A minibinder against a Micrococcales transferase

The surface that the binder covered on this target, a transferase from Micrococcales, ran across a series of strands and loops. It offered aromatic and aliphatic side chains for packing, with acidic residues and exposed backbone among them. All structures and changes in binding described here were computed, and none was measured in the lab.

The target sequence, possibly one domain of the enzyme: MVRKAGRVEFEDDSGRVVRYDRHPNGGGLVSPRAVVDPDASIAPTAYVEEGAHVGRRTTVGEGSWVDQGVSVGVGVRVGGNVHLGPGTWVGDHARIGSRAKVGAGVVVEPGAHVGPDTLVPDGALVTGGRDARTAGRRDAA

The starting binder, 78 residues long: HLTPEEREELELHFIQYQVNKLEYDVIFKPNEKGMKSRALRFIKKIEKKLEGFDPDNPSVKEIKKSLEKLKKMAEALN

Co-folded model of the target and the binder:
């Protein structure tokens, strides 16, 4: 017997019914209109909203949410209690520290780091470092 | 198969998620037209909804804590 993914429905505060499927890897709540790679790990209390894309080998931690239209690349590490605002684009191998609040339409370059507890304003560009050995010496999110 | 207790916990996690979404909006859109009144009305709706749950449930307590934080933030808006 394997664990089965299931459809979950809720009624929000306006009376609207919202639907999610439980993601097979991690059990997180994924909109039927999102595209999440099966190899991505979505923690059980995380949410992925409609129009979002999450690439393979990416992890999304407990309490985090990938808002509508967000694009998250391959091998990204999203910590716990992270909010990725609508339309944000997160490049491959980026790291988003726990409790970061990322605004709408942000671009996080591949390999870039957003520190824990950081607020990234709408439309910001978070630049990547070159490789991991040199990336952190001068950047701030 | 979810037990009634497991379904209740799932519902409480979704309520917590709704509270967190509004908190995010208050932080990022404090000047949006009607944000203060929207937030205060939402808080009242959730407080009423929580009356249907055991007040000693840790998830209920956590939601109430989040609502108090959100209320203070909303009351500071114009």

The binder's first helix supplied most of the interface. At one end, its R7, L10, H13, F14 and Q18 met the region around target F10 and Y47. In the middle, binder Y17, K21 and Y24 gathered around target W65, and at the far end binder I27 and F28 reached target K101. From the second helix, F42 and K45 touched target D13. Each variant was made from the best design so far, the incumbent, and mutations always refer to the binder.

In silico, the first variant, N20T with K45R, lowered affinity for the target. Binder N20 had only grazed target W65 and H83, whereas threonine packed against W65. On the second helix, arginine exchanged the lysine's hydrogen bond to the backbone of target D13 for a salt bridge with that residue. Both changes looked useful, so the contacts did not explain the loss.

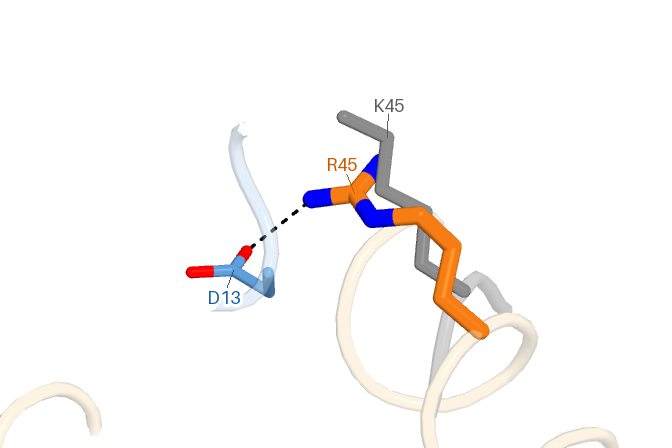
K45R is shown beside target D13, with the old side chain in gray, the new one in orange and the target in blue. Here and below, any dashes link polar atoms that lie close in one sampled model; some don't hold up in repeat predictions, and the text doesn't count them.

I'd call the next pair, Y17F and Y24W, a predicted loser for binding. Without its hydroxyl, binder residue 17 kept its packing on target Y47 and W65 but lost its hydrogen bond to E49. Tryptophan at 24 bonded to target H83 in place of the V102 backbone. Binder K21 and K45 gained salt bridges to target E49 and D13, while binder R7 lost its bond to the target E9 backbone. One or both tyrosine hydroxyls probably mattered.

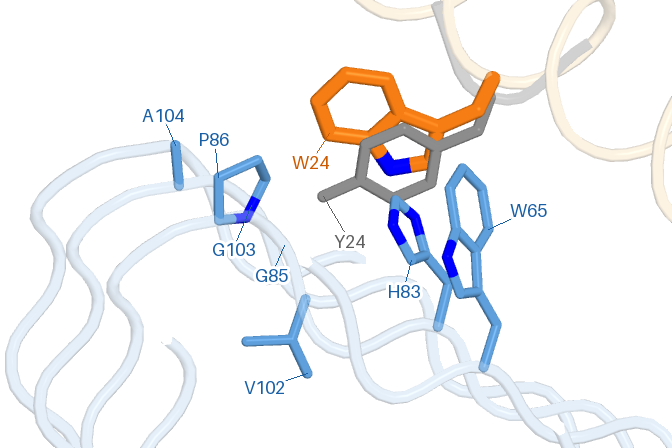
Y24W is shown among target residues including W65, H83 and V102.

In silico, the affinity of the L10F and K21E variant declined steeply relative to the incumbent. Binder L10 had rested on target V8 and F10, and binder K21 on target W65, but the variant could not be placed reliably. The ring may have been too bulky, or the glutamate repelled by target E49 and D67.

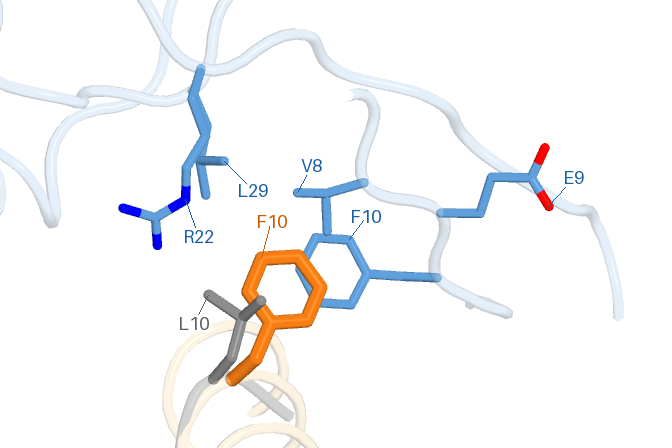
L10F, laid onto the earlier design's pose, is shown near target V8, F10, R22 and L29.

With H13N and F14Y installed, the design was predicted to be a superior binder. Asparagine kept the histidine's packing on target T45 and added a hydrogen bond to Y47. Tyrosine at 14 still lay against target F10, V18 and Y47 and gained a backbone hydrogen bond with Y47, although both it and binder Q18 ceased to pack on target D12. Better polar pairing around Y47 was a plausible cause, but neither mutation could be credited alone. Both were carried forward.

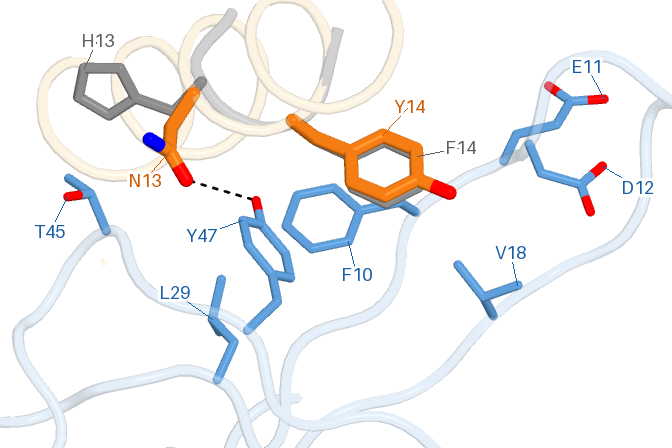
H13N and F14Y are shown with target residues including F10, V18, T45 and Y47.

It seemed that I27W, placed in this new incumbent, was unfavorable to predicted binding. Near the end of the first helix, tryptophan retained the isoleucine's contact with target K101 and also reached L119. However, binder Y24 lost its hydrogen bond to the target V102 backbone, suggesting that the large ring gained its packing at a neighbor's expense.

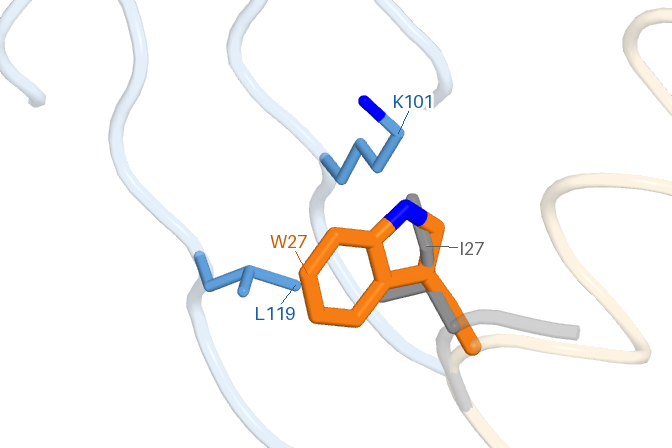
I27W is shown with target K101 and L119.

In silico, Y17E sharply lowered affinity for the target. The tyrosine had packed on target Y47 and W65 while hydrogen bonding to E49, and with glutamate no dependable binding arrangement emerged. The likely cost was twofold: an aromatic ring was removed, and a negative charge was brought near an acidic target residue.

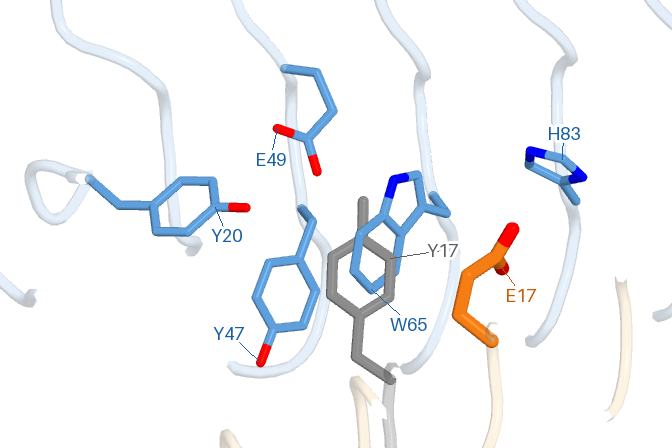
Y17E is shown with target Y20, Y47, E49, W65 and H83.

I'd call Y17R, the opposite charge at the same position, a heavy loser in predicted binding. Arginine could in principle have paired with target E49, yet the modelled complex was too uncertain to assign contacts. Complementary charge was apparently no substitute for a tyrosine lying against target Y47 and W65.

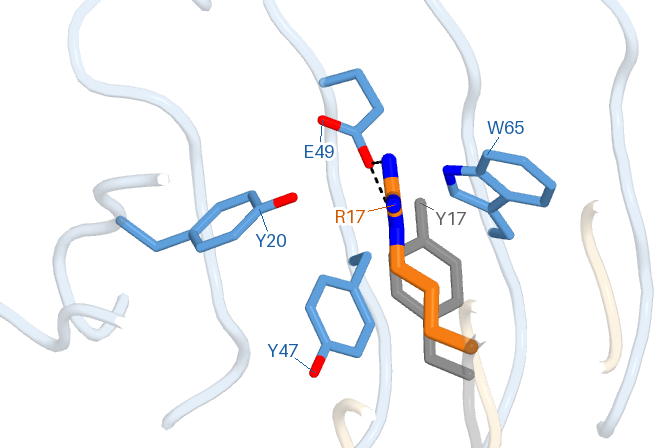
Y17R is shown with target Y20, Y47, E49 and W65.

In silico, the affinity of the Y24H and F28Y variant fell far below the incumbent's. Binder Y24 had packed on target W65 and H83 and bonded to the V102 backbone, while binder F28 had covered target K101, G103 and L119. The variant found no convincing position. Histidine may have been too short to reach the backbone, or the added hydroxyl at 28 may have suited its largely nonpolar surroundings poorly.

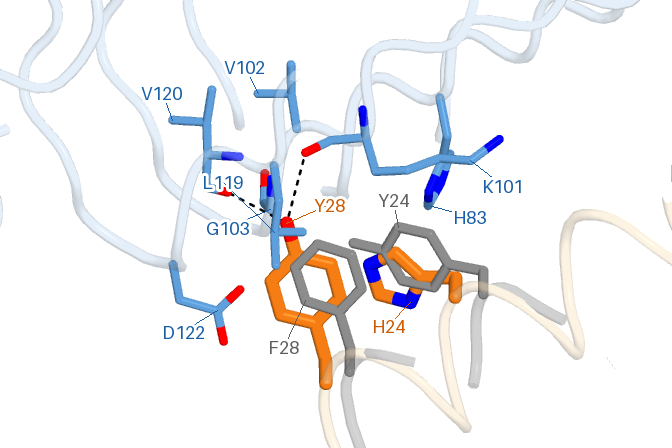
Y24H and F28Y are shown with target residues including H83, K101, V102 and L119.

With L10E and K45R installed, the design was expected to be a much inferior binder. Glutamate still touched target V8 and F10 and even formed a salt bridge with target R22. Residue 45 of the binder only brushed target D13, before and after. Stripping water from a carboxylate on a hydrophobic patch may have cost more than the bridge repaid, although K45R, also present in an earlier loser, could not be cleared.

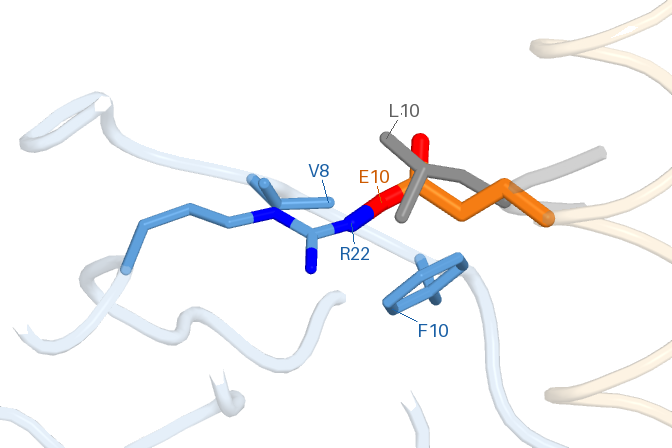
L10E is shown with target V8, F10 and R22.

It seemed that H1M together with Y17R was strongly unfavorable to modelled binding. Binder H1, in the terminal loop, had scarcely met target M1 and V2, whereas binder Y17 had engaged target Y47, E49 and W65. No trustworthy placement was found. Since Y17R alone had behaved similarly, it was probably sufficient for the loss, and methionine brought no evident rescue.

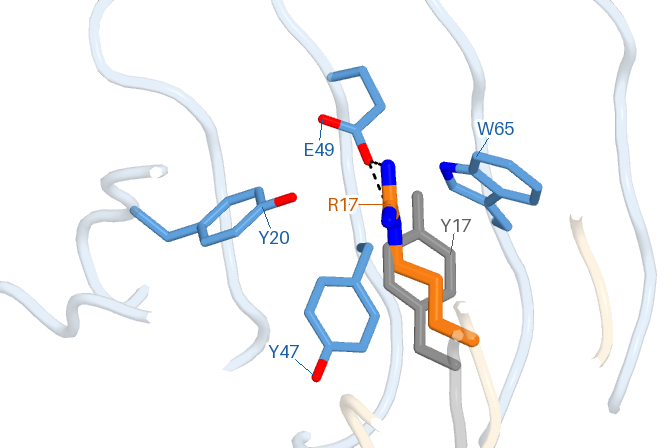
Y17R in this variant is shown beside target Y20, Y47, E49 and W65.

In silico, E11D raised affinity for the target. This first-helix residue sat at the rim of the interface, where glutamate had lightly touched target E9 and F10, and aspartate only skimmed F10. The mutation kept the charge and shortened the side chain by one methylene. The contacts offered no clear reason for the gain, but it belonged to E11D alone, which joined the incumbent.

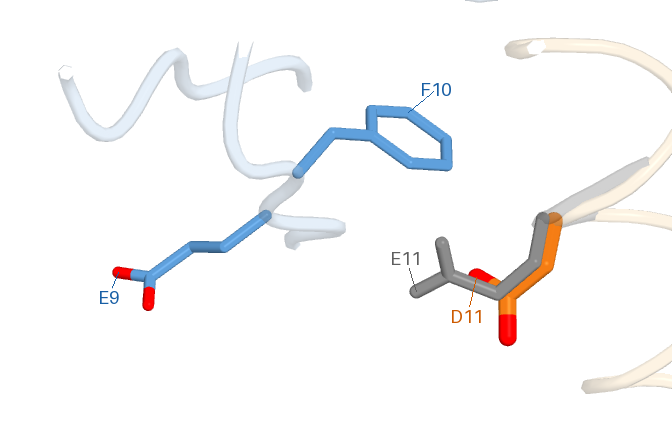
E11D is shown with target E9 and F10.

I'd call D11I with Y24H a predicted loser by a wide margin. Isoleucine made no lasting contact with the target. Histidine preserved the packing on target W65 and H83 but bonded to H83 in place of the V102 backbone, and binder R7 lost its bond to the target E9 backbone. The Y24W variant had shown the same exchange, which hinted that the tyrosine's backbone bond was preferable, though removing the helpful aspartate could also have contributed.

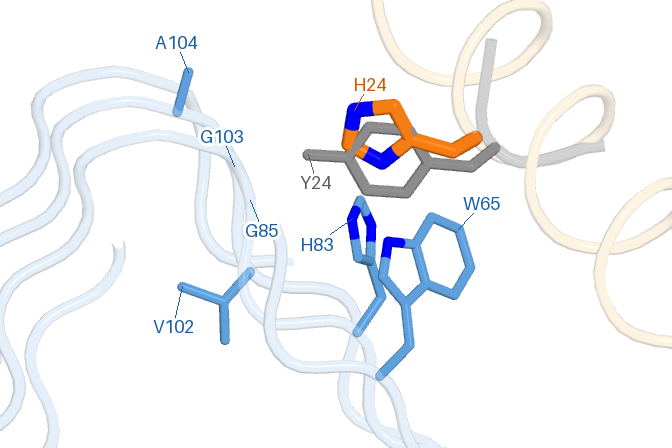
Y24H is shown among target residues including W65, H83 and V102.

In silico, the affinity of the L10Q and N13L variant declined greatly relative to the incumbent. Glutamine held on to target F10 but lost V8, and leucine gave up both the packing on target T45 and the hydrogen bond to Y47. Binder R7 again lost its backbone bond, while binder K45 gained packing on target D13. The pair appeared to invert the preferred pattern, which was nonpolar at binder position 10 and polar at 13.

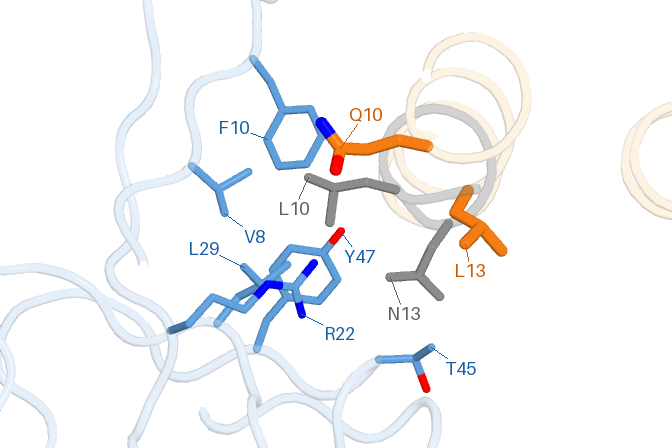
L10Q and N13L are shown with target residues including V8, F10, T45 and Y47.

With N20D and L22M installed, the design was computed to be a superior binder. Aspartate lay against target W65 as the asparagine by then did, and neither leucine nor methionine at 22 kept contact with the target. The gains appeared elsewhere: binder K21 formed a salt bridge with target D67, and binder F28 added packing on target V102. A small adjustment in the seating of the first helix might have been responsible. The two mutations were carried forward together.

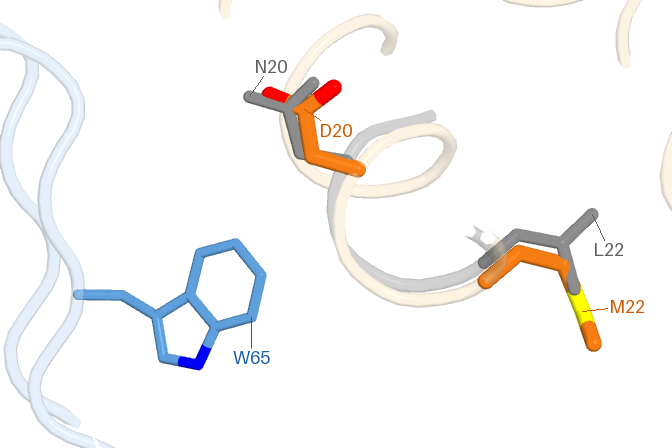
N20D and L22M are shown with target W65.

It seemed that K61I, placed in the incumbent, was inconsequential for predicted binding. The position lay on the third helix, and neither side chain engaged the target, which probably explained why removing a charge made so little difference. The incumbent kept its lysine.

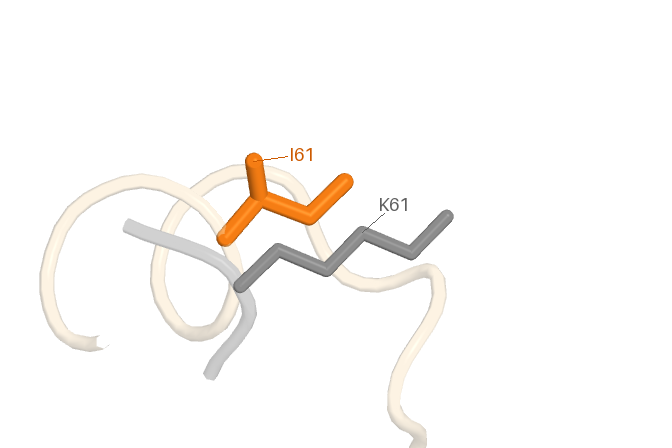
K61I is shown with no target residue near enough to be drawn.

In silico, Y14F with Y17H lowered affinity for the target. Phenylalanine kept the tyrosine's packing partners and added target D12 and a backbone hydrogen bond with Y47. Histidine preserved the contacts with target Y47 and W65 and the bond to E49. Binder L10, N13 and Q18 also gained contacts, with target L29, Y47 and D13 respectively. Against this, binder D20 left target W65, and binder K21 lost its bridge to target D67. Those central losses may have outweighed the additions.

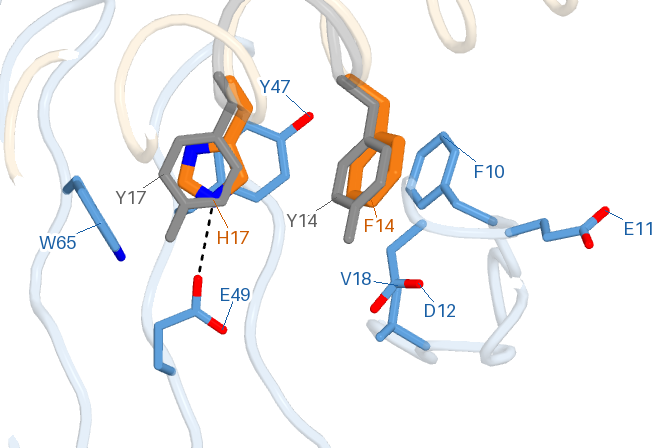
Y14F and Y17H are shown with target residues including F10, D12, Y47, E49 and W65.

I'd call Y17F with K49D a severe loser in predicted binding. Phenylalanine packed on target E49 and W65 but lost the Y47 contact and the hydrogen bond to E49. On the second helix, binder K49 had hovered by the acidic target residues E11, D12 and D13, which aspartate no longer steadily touched. Binder Y24 gained a bond to the target A104 backbone but left W65, while binder F28 and F42 lost target V102 and D13. The missing hydroxyl and charge repulsion were both plausible causes.

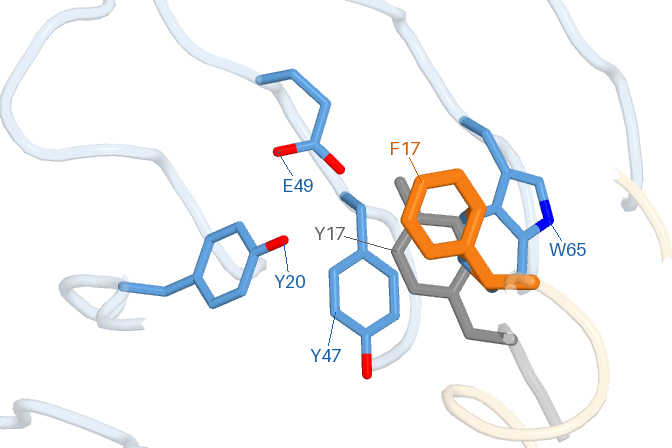
Y17F is shown with target Y20, Y47, E49 and W65.

The best design overall carried E11D, H13N, F14Y, N20D and L22M. It was predicted to bind far better than the starting design, and its interface was modelled with confidence.

Its sequence: HLTPEEREELDLNYIQYQVDKMEYDVIFKPNEKGMKSRALRFIKKIEKKLEGFDPDNPSVKEIKKSLEKLKKMAEALN

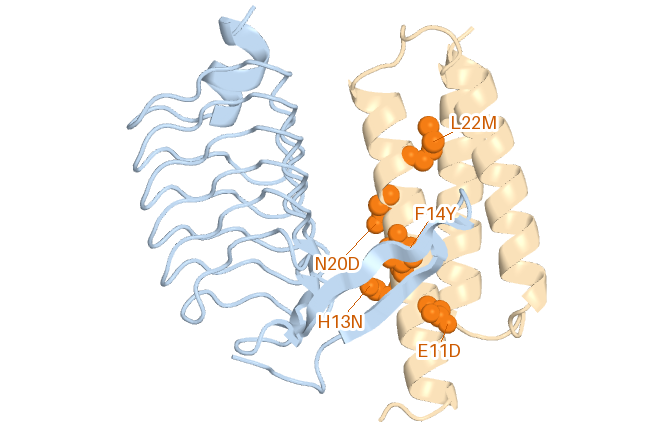
The whole final complex is shown with the target in pale blue, the binder in pale orange and the side chains that differ from the start as orange spheres.

Against this target, the predictions favored a helix presenting a row of aromatic residues. Binder Y14 covered target F10, V18 and Y47, and binder F28 covered the patch around target K101 and L119. Between them, binder Y17 and Y24 each combined packing on target W65 with a hydrogen bond, to target E49 and the V102 backbone respectively. Every variant that replaced either of these two tyrosines fared worse, though only position 17 was tested alone.

Around that row, the predictions favored aliphatic side chains of moderate size at binder positions 10 and 27, a small polar residue at 13 to bond with target Y47, and aspartate at 11. Binder D20 and M22 were favored as a pair, alongside a lysine at 21 that could reach target D67, while binder R7 and F42 supplied contacts with target E9 and D13. The changes to avoid were a charge at 17 and a bulky ring at 27, and, on the weaker evidence of paired mutations, polar or aromatic residues at 10, leucine at 13 and acids at 21 or 49. An added contact was not in itself a sign of stronger predicted binding, especially when an existing hydrogen bond to the target's backbone was lost along with it.